# Shaping a minibinder to a DUF4189 protein

How can a small protein grip a patch of strands and loops where greasy side chains lie among polar and charged ones? Burying hydrocarbon is favorable, but any polar group stripped of water needs a new partner. The target posing this problem is a DUF4189 domain-containing protein from Simonsiella muelleri. Every structure here is computed, and every effect on binding reflects a prediction model's judgment of the interface, not a measurement.

Target sequence: MKHLDKMTKFCFAGYLLTLSTFTLACNPGQGSGQCGYYDNSGYHNAPIGSYSGNNYKQPTRVIKLPSRYGAVAWSEGGGSGMSHNRLSEKEAAEAAMQYCKNAGGLKCVIAAEVRNSCIAISTGQAKNGSGPYGNVATGQPEDTAIQNAINKCKASGFSDCKILDVSCSIPTLP

Starting minibinder, 63 residues: MEEKEYTVYRYDKDGKLLSSKIANISVSEIKKLDEEFKEDDPDAYAIYVLEGGDEIIYVQLAQ

Here is the predicted structure of the unmutated complex.
């Protein structure tokens, strides 16, 4: 598995984990959009009775979401790696570096990092026929990062600019 | 709540991005934006995501 950012879900438990079925009408950062929490047994819905027989309306929910991080690493002469949807800047950078090394990069360095945004990599050809050369840009939404990467490639004087890869690091909607 | 510069994303029920714009608003003002969104289509539904600084705020209005 190249990516280690498979689904990570956290349950905020300000009280005892054995009582995690109490008081948790909505947990910040829960991905399903439902009031509930996770523990060793899996997902649990909100306490019974809080919404029982409520056929009128869902209440308004306002949830602060955990930030998501992404990074690009690359090496001169080839090799690149892109990480996304990590829960920390450090984790994203480490994953991108590992991917770059796994792709054959000898002297990988971090080329970009994002929080709650997108990264795009473009490539282009120098006039002397050398290349391809990489360009990295960020932006949101995805199409903005793509356009910025193409524009940066063209501004650097390269021809045949095209997108190599793009990813977004944005919290999962509940 | 305090007004702040957010990029406000509007998503449909399936998580598809419908629109985005930069606005100086508070979380409480999302209801007004939603009422404007629904003026042209009363059956419209949207979820809002506010991104600003290091905050990401999900808002699902009462139906």
């Amino acid at each position: 598995m190249k990516h280690l950012d498979k689904m990570t879900k956290f349950c905020f438990a300000g009280y005892l984990l054995t009582l995690s079925t109490f008081t948790l009408a909505c947990n910040p950062g829960q991905g399903s959009g439902q009031c509930g929490y996770y523990d060793n047994s899996g997902y649990h819905n909100a306490p019974i009775g809080s919404y029982s027989g409520n056929n009128y309306k869902q209440p308004t929910r306002v949830i602060k979401l955990p930030s998501r991080y992404g990074a690009v690493a690359w090496s001169e002469g080839g090799g690149s790696g892109m990480s996304h949807n990590r829960l920390s800047e450090k984790e994203a950078a480490e994953a991108a570096m590992q991917y770059c090394k796994n792709a054959g990069g000898l002297k990988c360095v971090i080329a970009a990092e994002v929080r709650n945004s997108c990264i795009a990599i473009s490539t282009g050809q120098a006039k002397n026929g050398s290349g391809p050369y990489g360009n990295v840009a960020t932006g949101q939404p995805e199409d903005t990062a793509i356009q910025n990467a193409i524009n940066k490639c063209k501004a650097s004087g390269f021809s045949d600019c095209k997108i190599l890869d793009v990813s977004c690091s944005i919290p999962t909607l509940p | 709540m305090e007004e702040k510069e957010y990029t406000v994303y509007r998503y449909d029920k399936d998580g598809k991005l419908l629109s985005s714009k930069i606005a100086n608003i508070s979380v409480s003002e999302i209801k007004k934006l939603d009422e404007e969104f629904k003026e042209d289509d009363p059956d419209a539904y949207a979820i809002y995501v506010l991104e600003g600084g290091d905050e990401i705020i999900y808002v699902q209005l009462a139906q």

The model cannot place this starting design on the target with confidence. Each round alters the best design so far, called the parent. Residues belong to the binder unless identified as the target's.

## Round 1: E35K/I56P

Is E35K/I56P predicted to be the better binder? Yes, and it becomes the parent. A definite binding mode appears, with P56 in strand 4 forming a backbone hydrogen bond to target L65 and resting against target L65 and P171. K35, in the helix, makes no lasting contact. Proline's rigid ring may hold the strand in a useful shape, though neither change is tested alone.

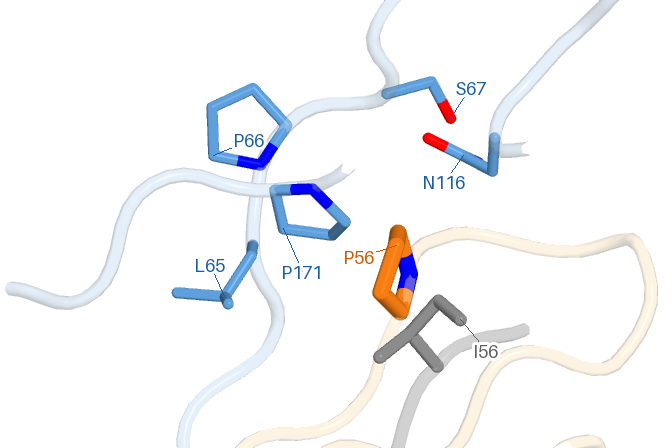
I56P near target L65, N116 and P171, with the old side chain gray, the new one orange and target residues blue. These views use one predicted model apiece and draw its polar contacts as dashes; the text counts only contacts that most of the models share.

## Round 2: T7V/Q60M

Does T7V/Q60M bind less well than the parent in the model? Yes, it is predicted to bind less well, and its placement becomes uncertain. In the parent, T7 in strand 1 lies against target Q140, and Q60 in strand 4 hydrogen-bonds to target R61. Both changes put nonpolar groups beside polar partners, a plausible cost.

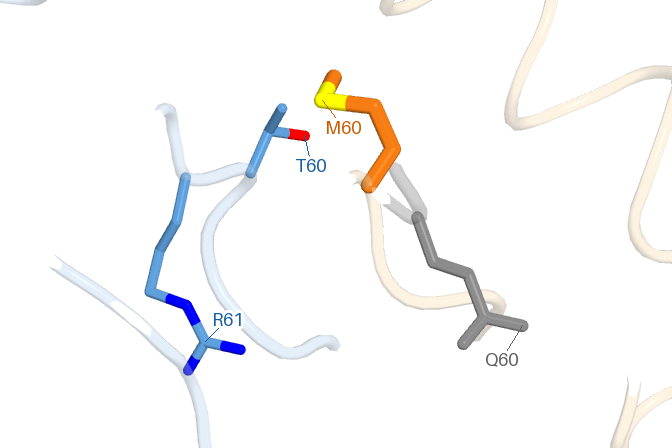
Q60M beside target T60 and R61.

## Round 3: Q60E/A62L

In which direction does Q60E/A62L push predicted binding? Sharply upward, making this the new parent. E60 keeps the backbone bond to target R61, adds a salt bridge with it and reaches target I63. In the terminal loop, A62 touches target P59 and bonds to T60, whereas L62 covers target P59, T60 and R61 and bonds through its backbone to target Q58 and P59.

The binder also resettles, bringing Y9 onto target P141 and I170 while Y11 leaves target L173. Charge pairing and added burial may both contribute.

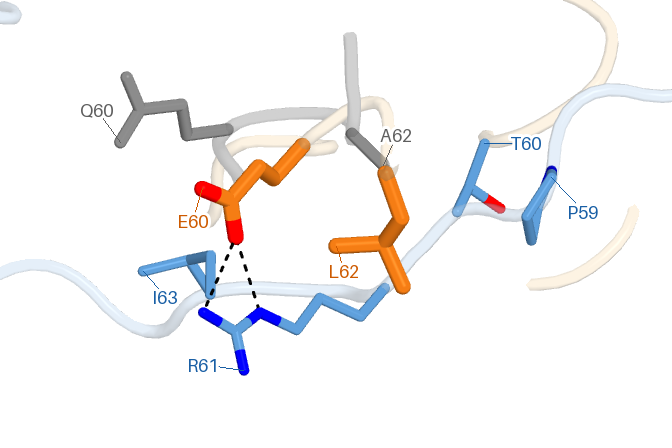
Q60E/A62L by target P59, T60, R61 and I63, with the old binder overlaid on the new pose.

## Round 4: G52A/L62I

What happens to predicted affinity with G52A/L62I? It falls steeply, and no reliable placement remains. The parent's loop residue G52 only grazes target R115 and Q140, but alanine could restrict that turn. Isoleucine branches nearer the backbone than leucine and may fit target P59 to R61 poorly.

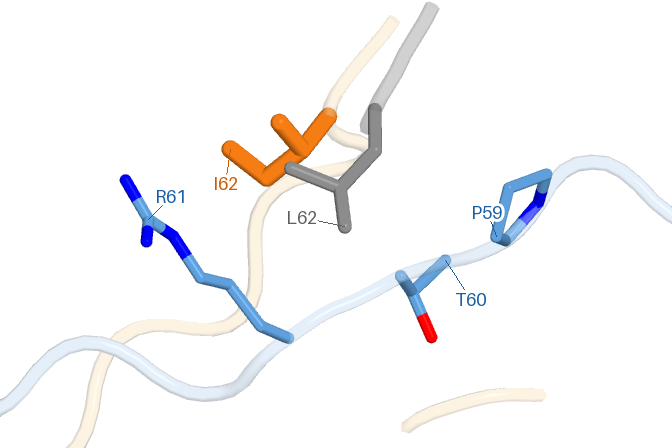
L62I overlaid on the parent's pose near target P59, T60 and R61.

## Round 5: G53L/L62M

Does G53L/L62M sacrifice predicted binding strength? Yes, heavily, and the model cannot settle on a complex. The backbone of G53 hydrogen-bonds to target R115 and N116 in the parent, an approach that a side chain might obstruct. Flexible methionine may also reproduce leucine's fit imperfectly.

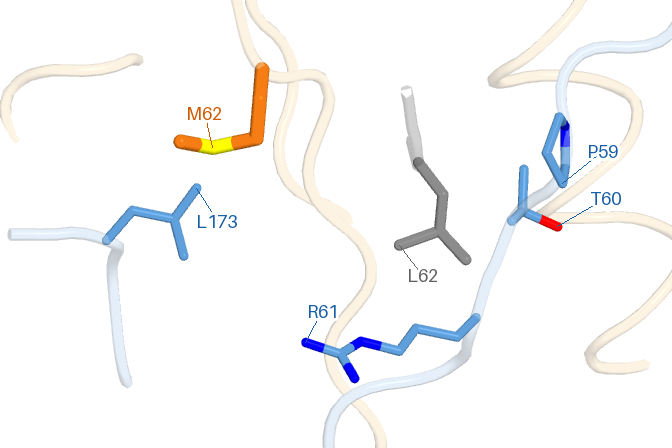
L62M overlaid on the parent's pose near target P59, T60 and R61.

## Round 6: Y9F/A44Y

Is Y9F/A44Y predicted to be the better binder? No, it is predicted to be far worse. Position 9 in strand 1 still touches target I170, but loses its hydrogen bond to target Q140 and its contact with P141. The binder shifts, and T7 bonds to target Q140 instead. Loop position 44 has no steady contact either way, which makes the missing hydroxyl a suspect, though an unproven one.

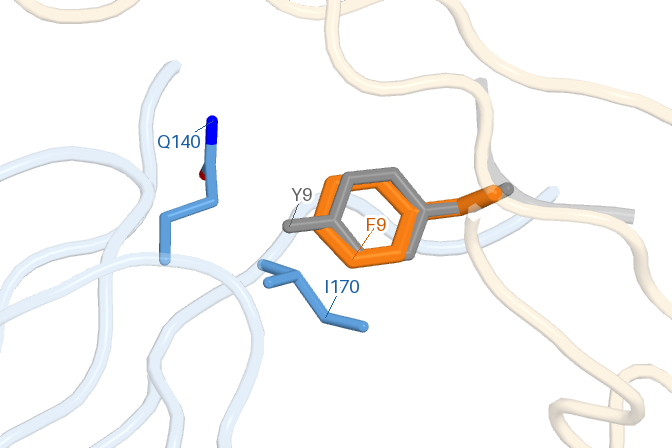
Y9F beside target Q140 and I170, with the old binder overlaid on the new pose.

## Round 7: P56Q/V59A

Does P56Q/V59A bind less well than the parent in the model? Yes, much less well, with no dependable pose. Strand 4 gives up the proline nestled against target N116 and P171, and most of the valine side chain resting on target T60. Lost rigidity and lost packing are both reasonable explanations.

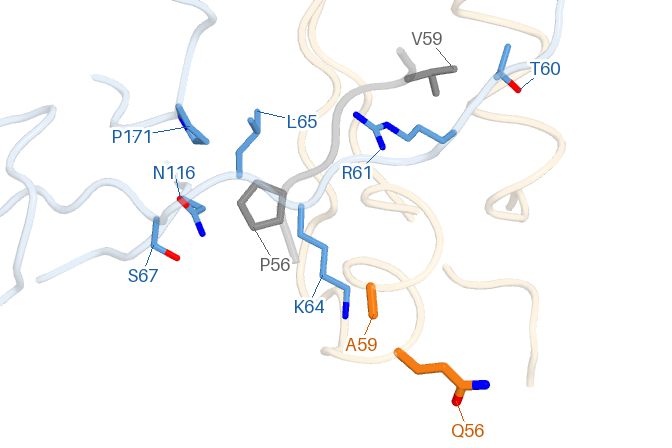
P56Q/V59A overlaid on the parent's pose near target T60, L65, N116 and P171.

## Round 8: K35E/L62A

In which direction does K35E/L62A push predicted binding? Downward. Position 35 loses only a glancing contact with target Y56. A62 still touches target P59 but no longer covers T60 and R61, and as the binder moves, I57 and V59 lose packing too. This suggests that leucine helps seat the strand, although the charge reversal could also matter.

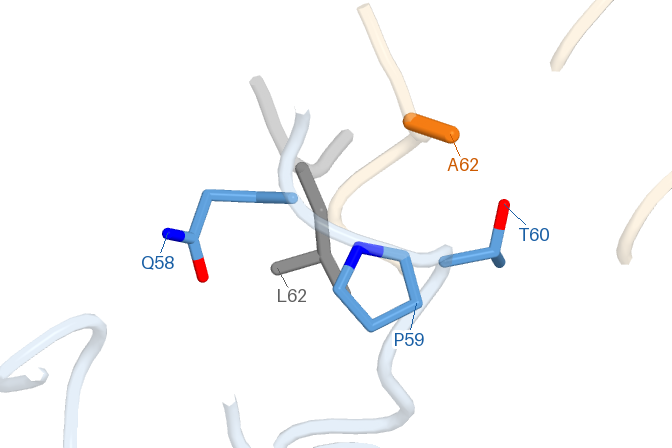
L62A near target Q58, P59 and T60, with the old binder overlaid on the new pose.

## Round 9: V27A/E60D

What happens to predicted affinity with V27A/E60D? It drops sharply, leaving the binder's position unclear. Aspartate keeps the charge but is one methylene shorter, perhaps too short to pair with target R61 while touching I63. V27 merely brushes target V62, though shrinking it could loosen the binder's helix.

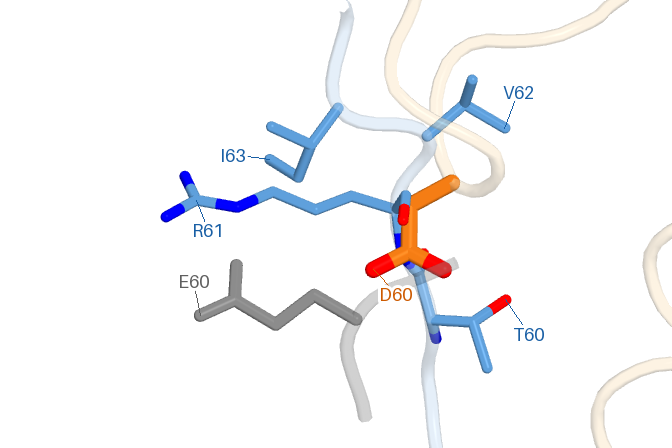
E60D overlaid on the parent's pose near target R61 and I63.

## Round 10: I47M/E51Q

Does I47M/E51Q sacrifice predicted binding strength? Yes, a great deal. Yet M47 in strand 3 extends beyond target L65 to T172 and L173, and loop residue Q51 turns a faint contact with target Q140 into a hydrogen bond to its backbone. The pose shifts, and these added contacts do not explain the loss.

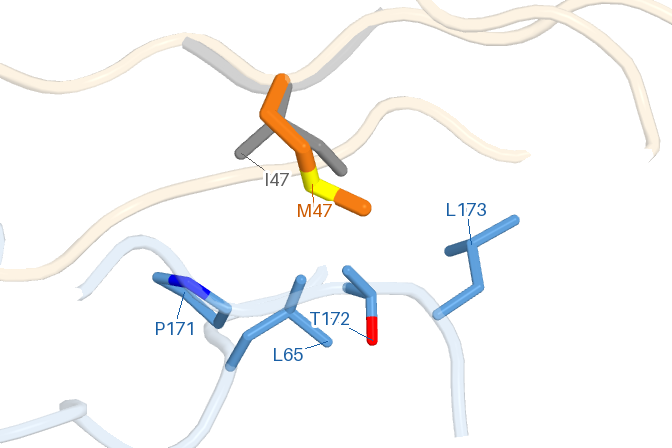
I47M near target L65, T172 and L173, with the old binder overlaid on the new pose.

## Round 11: G53Q/Y58I

Is G53Q/Y58I predicted to be the better binder? No, it is predicted to be much worse and cannot be placed reliably. Glutamine, like leucine earlier, may crowd the loop's approach to target R115 and N116. In strand 4, isoleucine probably cannot span target I63, L65 and L173 as the ring of Y58 does.

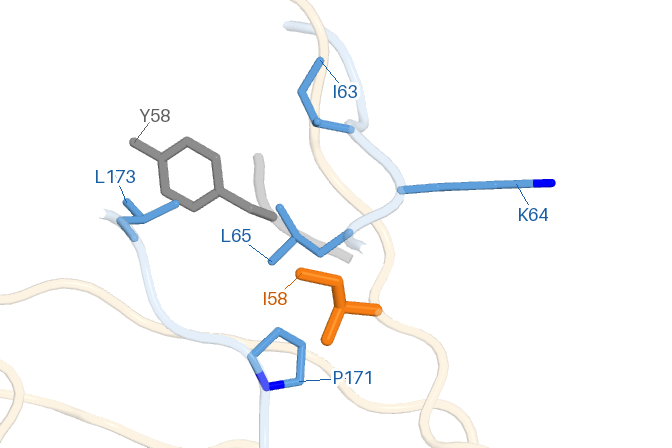
Y58I overlaid on the parent's pose near target I63, L65 and L173.

## Round 12: K31M/Y58L

Does K31M/Y58L bind less well than the parent in the model? Yes, by a wide margin. L58 keeps the backbone bond to target I63, but packs only against target L65, giving up I63 and L173. M31 in the helix settles onto target Y38 and T60, where lysine made little contact, and the shifted binder loses L62's bond to target Q58. Lost aromatic coverage would fit both substitutions at 58.

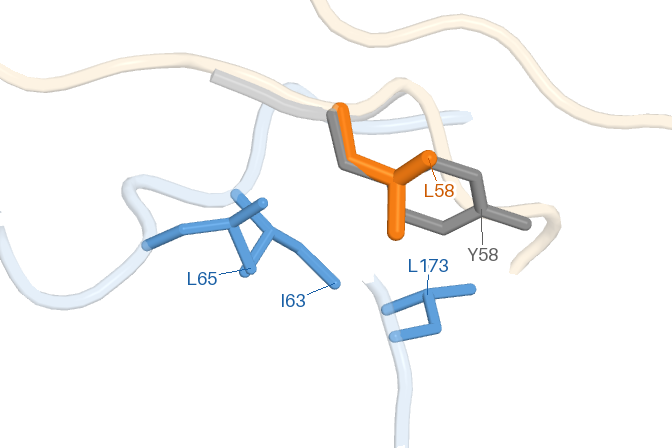
Y58L near target I63, L65 and L173, with the old binder overlaid on the new pose.

## Round 13: I47V/L61A

In which direction does I47V/L61A push predicted binding? Upward, so this pair is carried forward. Both side chains shrink yet keep their partners: V47 meets target L65, and A61 in strand 4 meets target Q58. The binder moves and may sit more comfortably with less bulk, but the contacts themselves offer no clear reason.

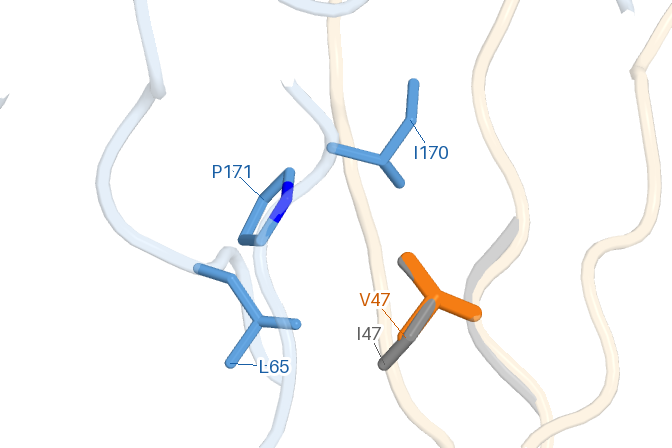
I47V near target L65, I170 and P171, with the old binder overlaid on the new pose.

## Round 14: A46I/D54F

What happens to predicted affinity with A46I/D54F? It plunges, and the pose is no longer trustworthy. Phenylalanine cannot replace the salt bridge between loop residue D54 and target R115. A46 in strand 3 has no regular target partner, so any harm from enlarging it might arise within the binder's fold.

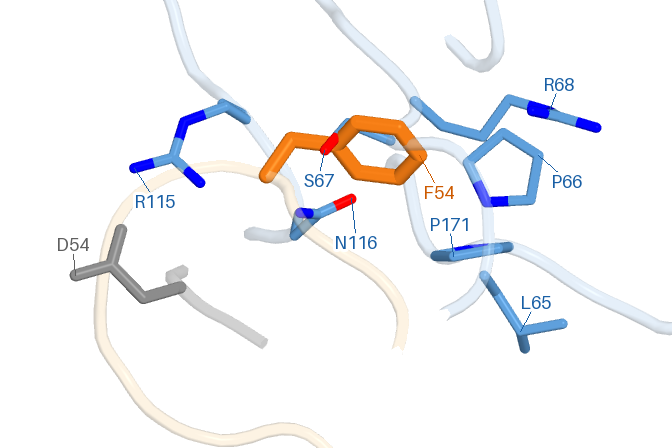
D54F overlaid on the parent's pose near target R115 and N116.

## Round 15: Y11M/L50V

Does Y11M/L50V sacrifice predicted binding strength? Yes, some strength is lost. M11 in strand 1 keeps contact with target T172 and adds I170, but V50 in strand 3 lacks L50's backbone bond to target Q140. With the binder repositioned, G53 lets go of target N116 and D54 of target R115. These polar losses probably outweigh the new packing.

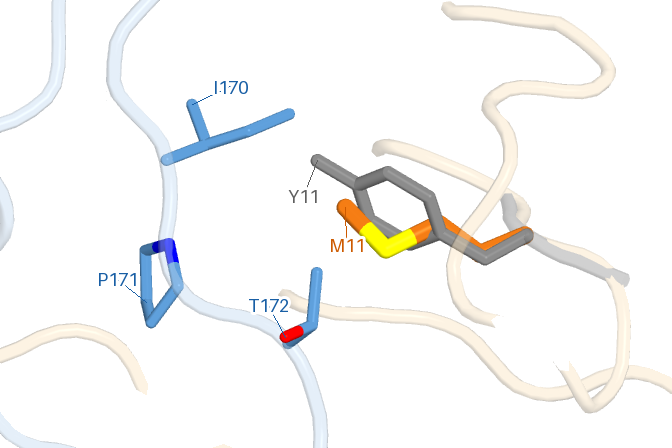
Y11M near target I170, P171 and T172, with the old binder overlaid on the new pose.

## Round 16: V27L/S28E

Is V27L/S28E predicted to be the better binder? No, it is predicted to be comparable, so the parent stays. In the helix, L27 makes fuller contact with target V62, while position 28 remains unengaged. Y58 gains packing against target I63 and E60 loses packing against target R61, possibly an even trade.

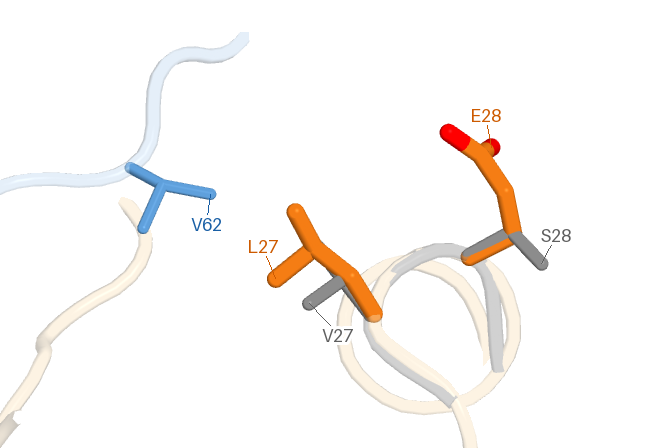
V27L/S28E with target V62, the old binder overlaid on the new pose.

## Round 17: K21L/E60Y

Does K21L/E60Y bind less well than the parent in the model? Yes, far less well, and no convincing complex emerges. K21 in strand 2 has no persistent target contact, whereas E60 forms a salt bridge with target R61 that neutral tyrosine cannot supply. Taken with the other variants at 60, this suggests that both charge and reach matter.

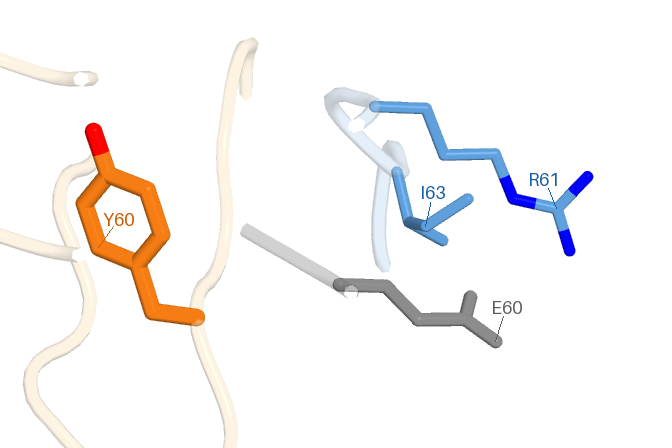
E60Y overlaid on the parent's pose near target R61 and I63.

## What this target asks of a binder

The best design comes from round 13 and carries E35K/I47V/I56P/Q60E/L61A/A62L. It has a confidently modelled interface and is predicted to bind far better than the start.

Final sequence: MEEKEYTVYRYDKDGKLLSSKIANISVSEIKKLDKEFKEDDPDAYAVYVLEGGDEPIYVEALQ

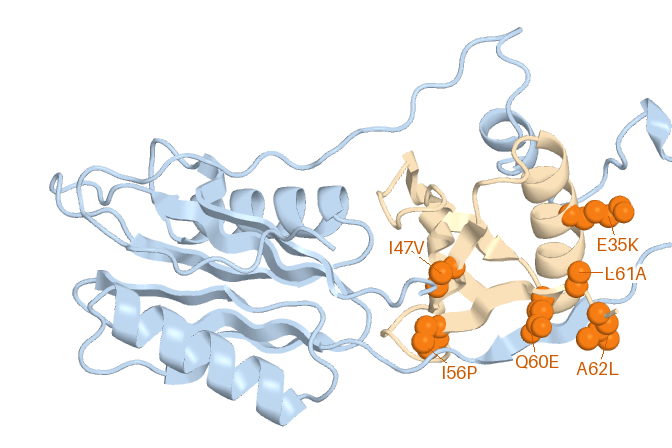
The final complex, with the target pale blue, the binder pale orange and side chains that differ from the start shown as orange spheres.

Because changes come in pairs, preferences at single positions remain inferences. The predictions favor a binder strand running along target Q58 to L65, secured by backbone hydrogen bonds from P56, Y58, E60 and L62. It appears to need rigid proline at 56, an aromatic ring at 58 over target L65 and L173, glutamate at 60 to reach target R61, and leucine at 62 against target P59 to R61. Compact side chains suffice at 47 and 61.

Beside that strand, the predictions favor glycine at 53 and an acid at 54 for target R115 and N116, with Y9 and the backbone of L50 bonding to target Q140. They argue against enlarging the loop glycines, shrinking Y58, shortening or neutralizing E60, and trading polar partnerships for extra hydrophobic contact.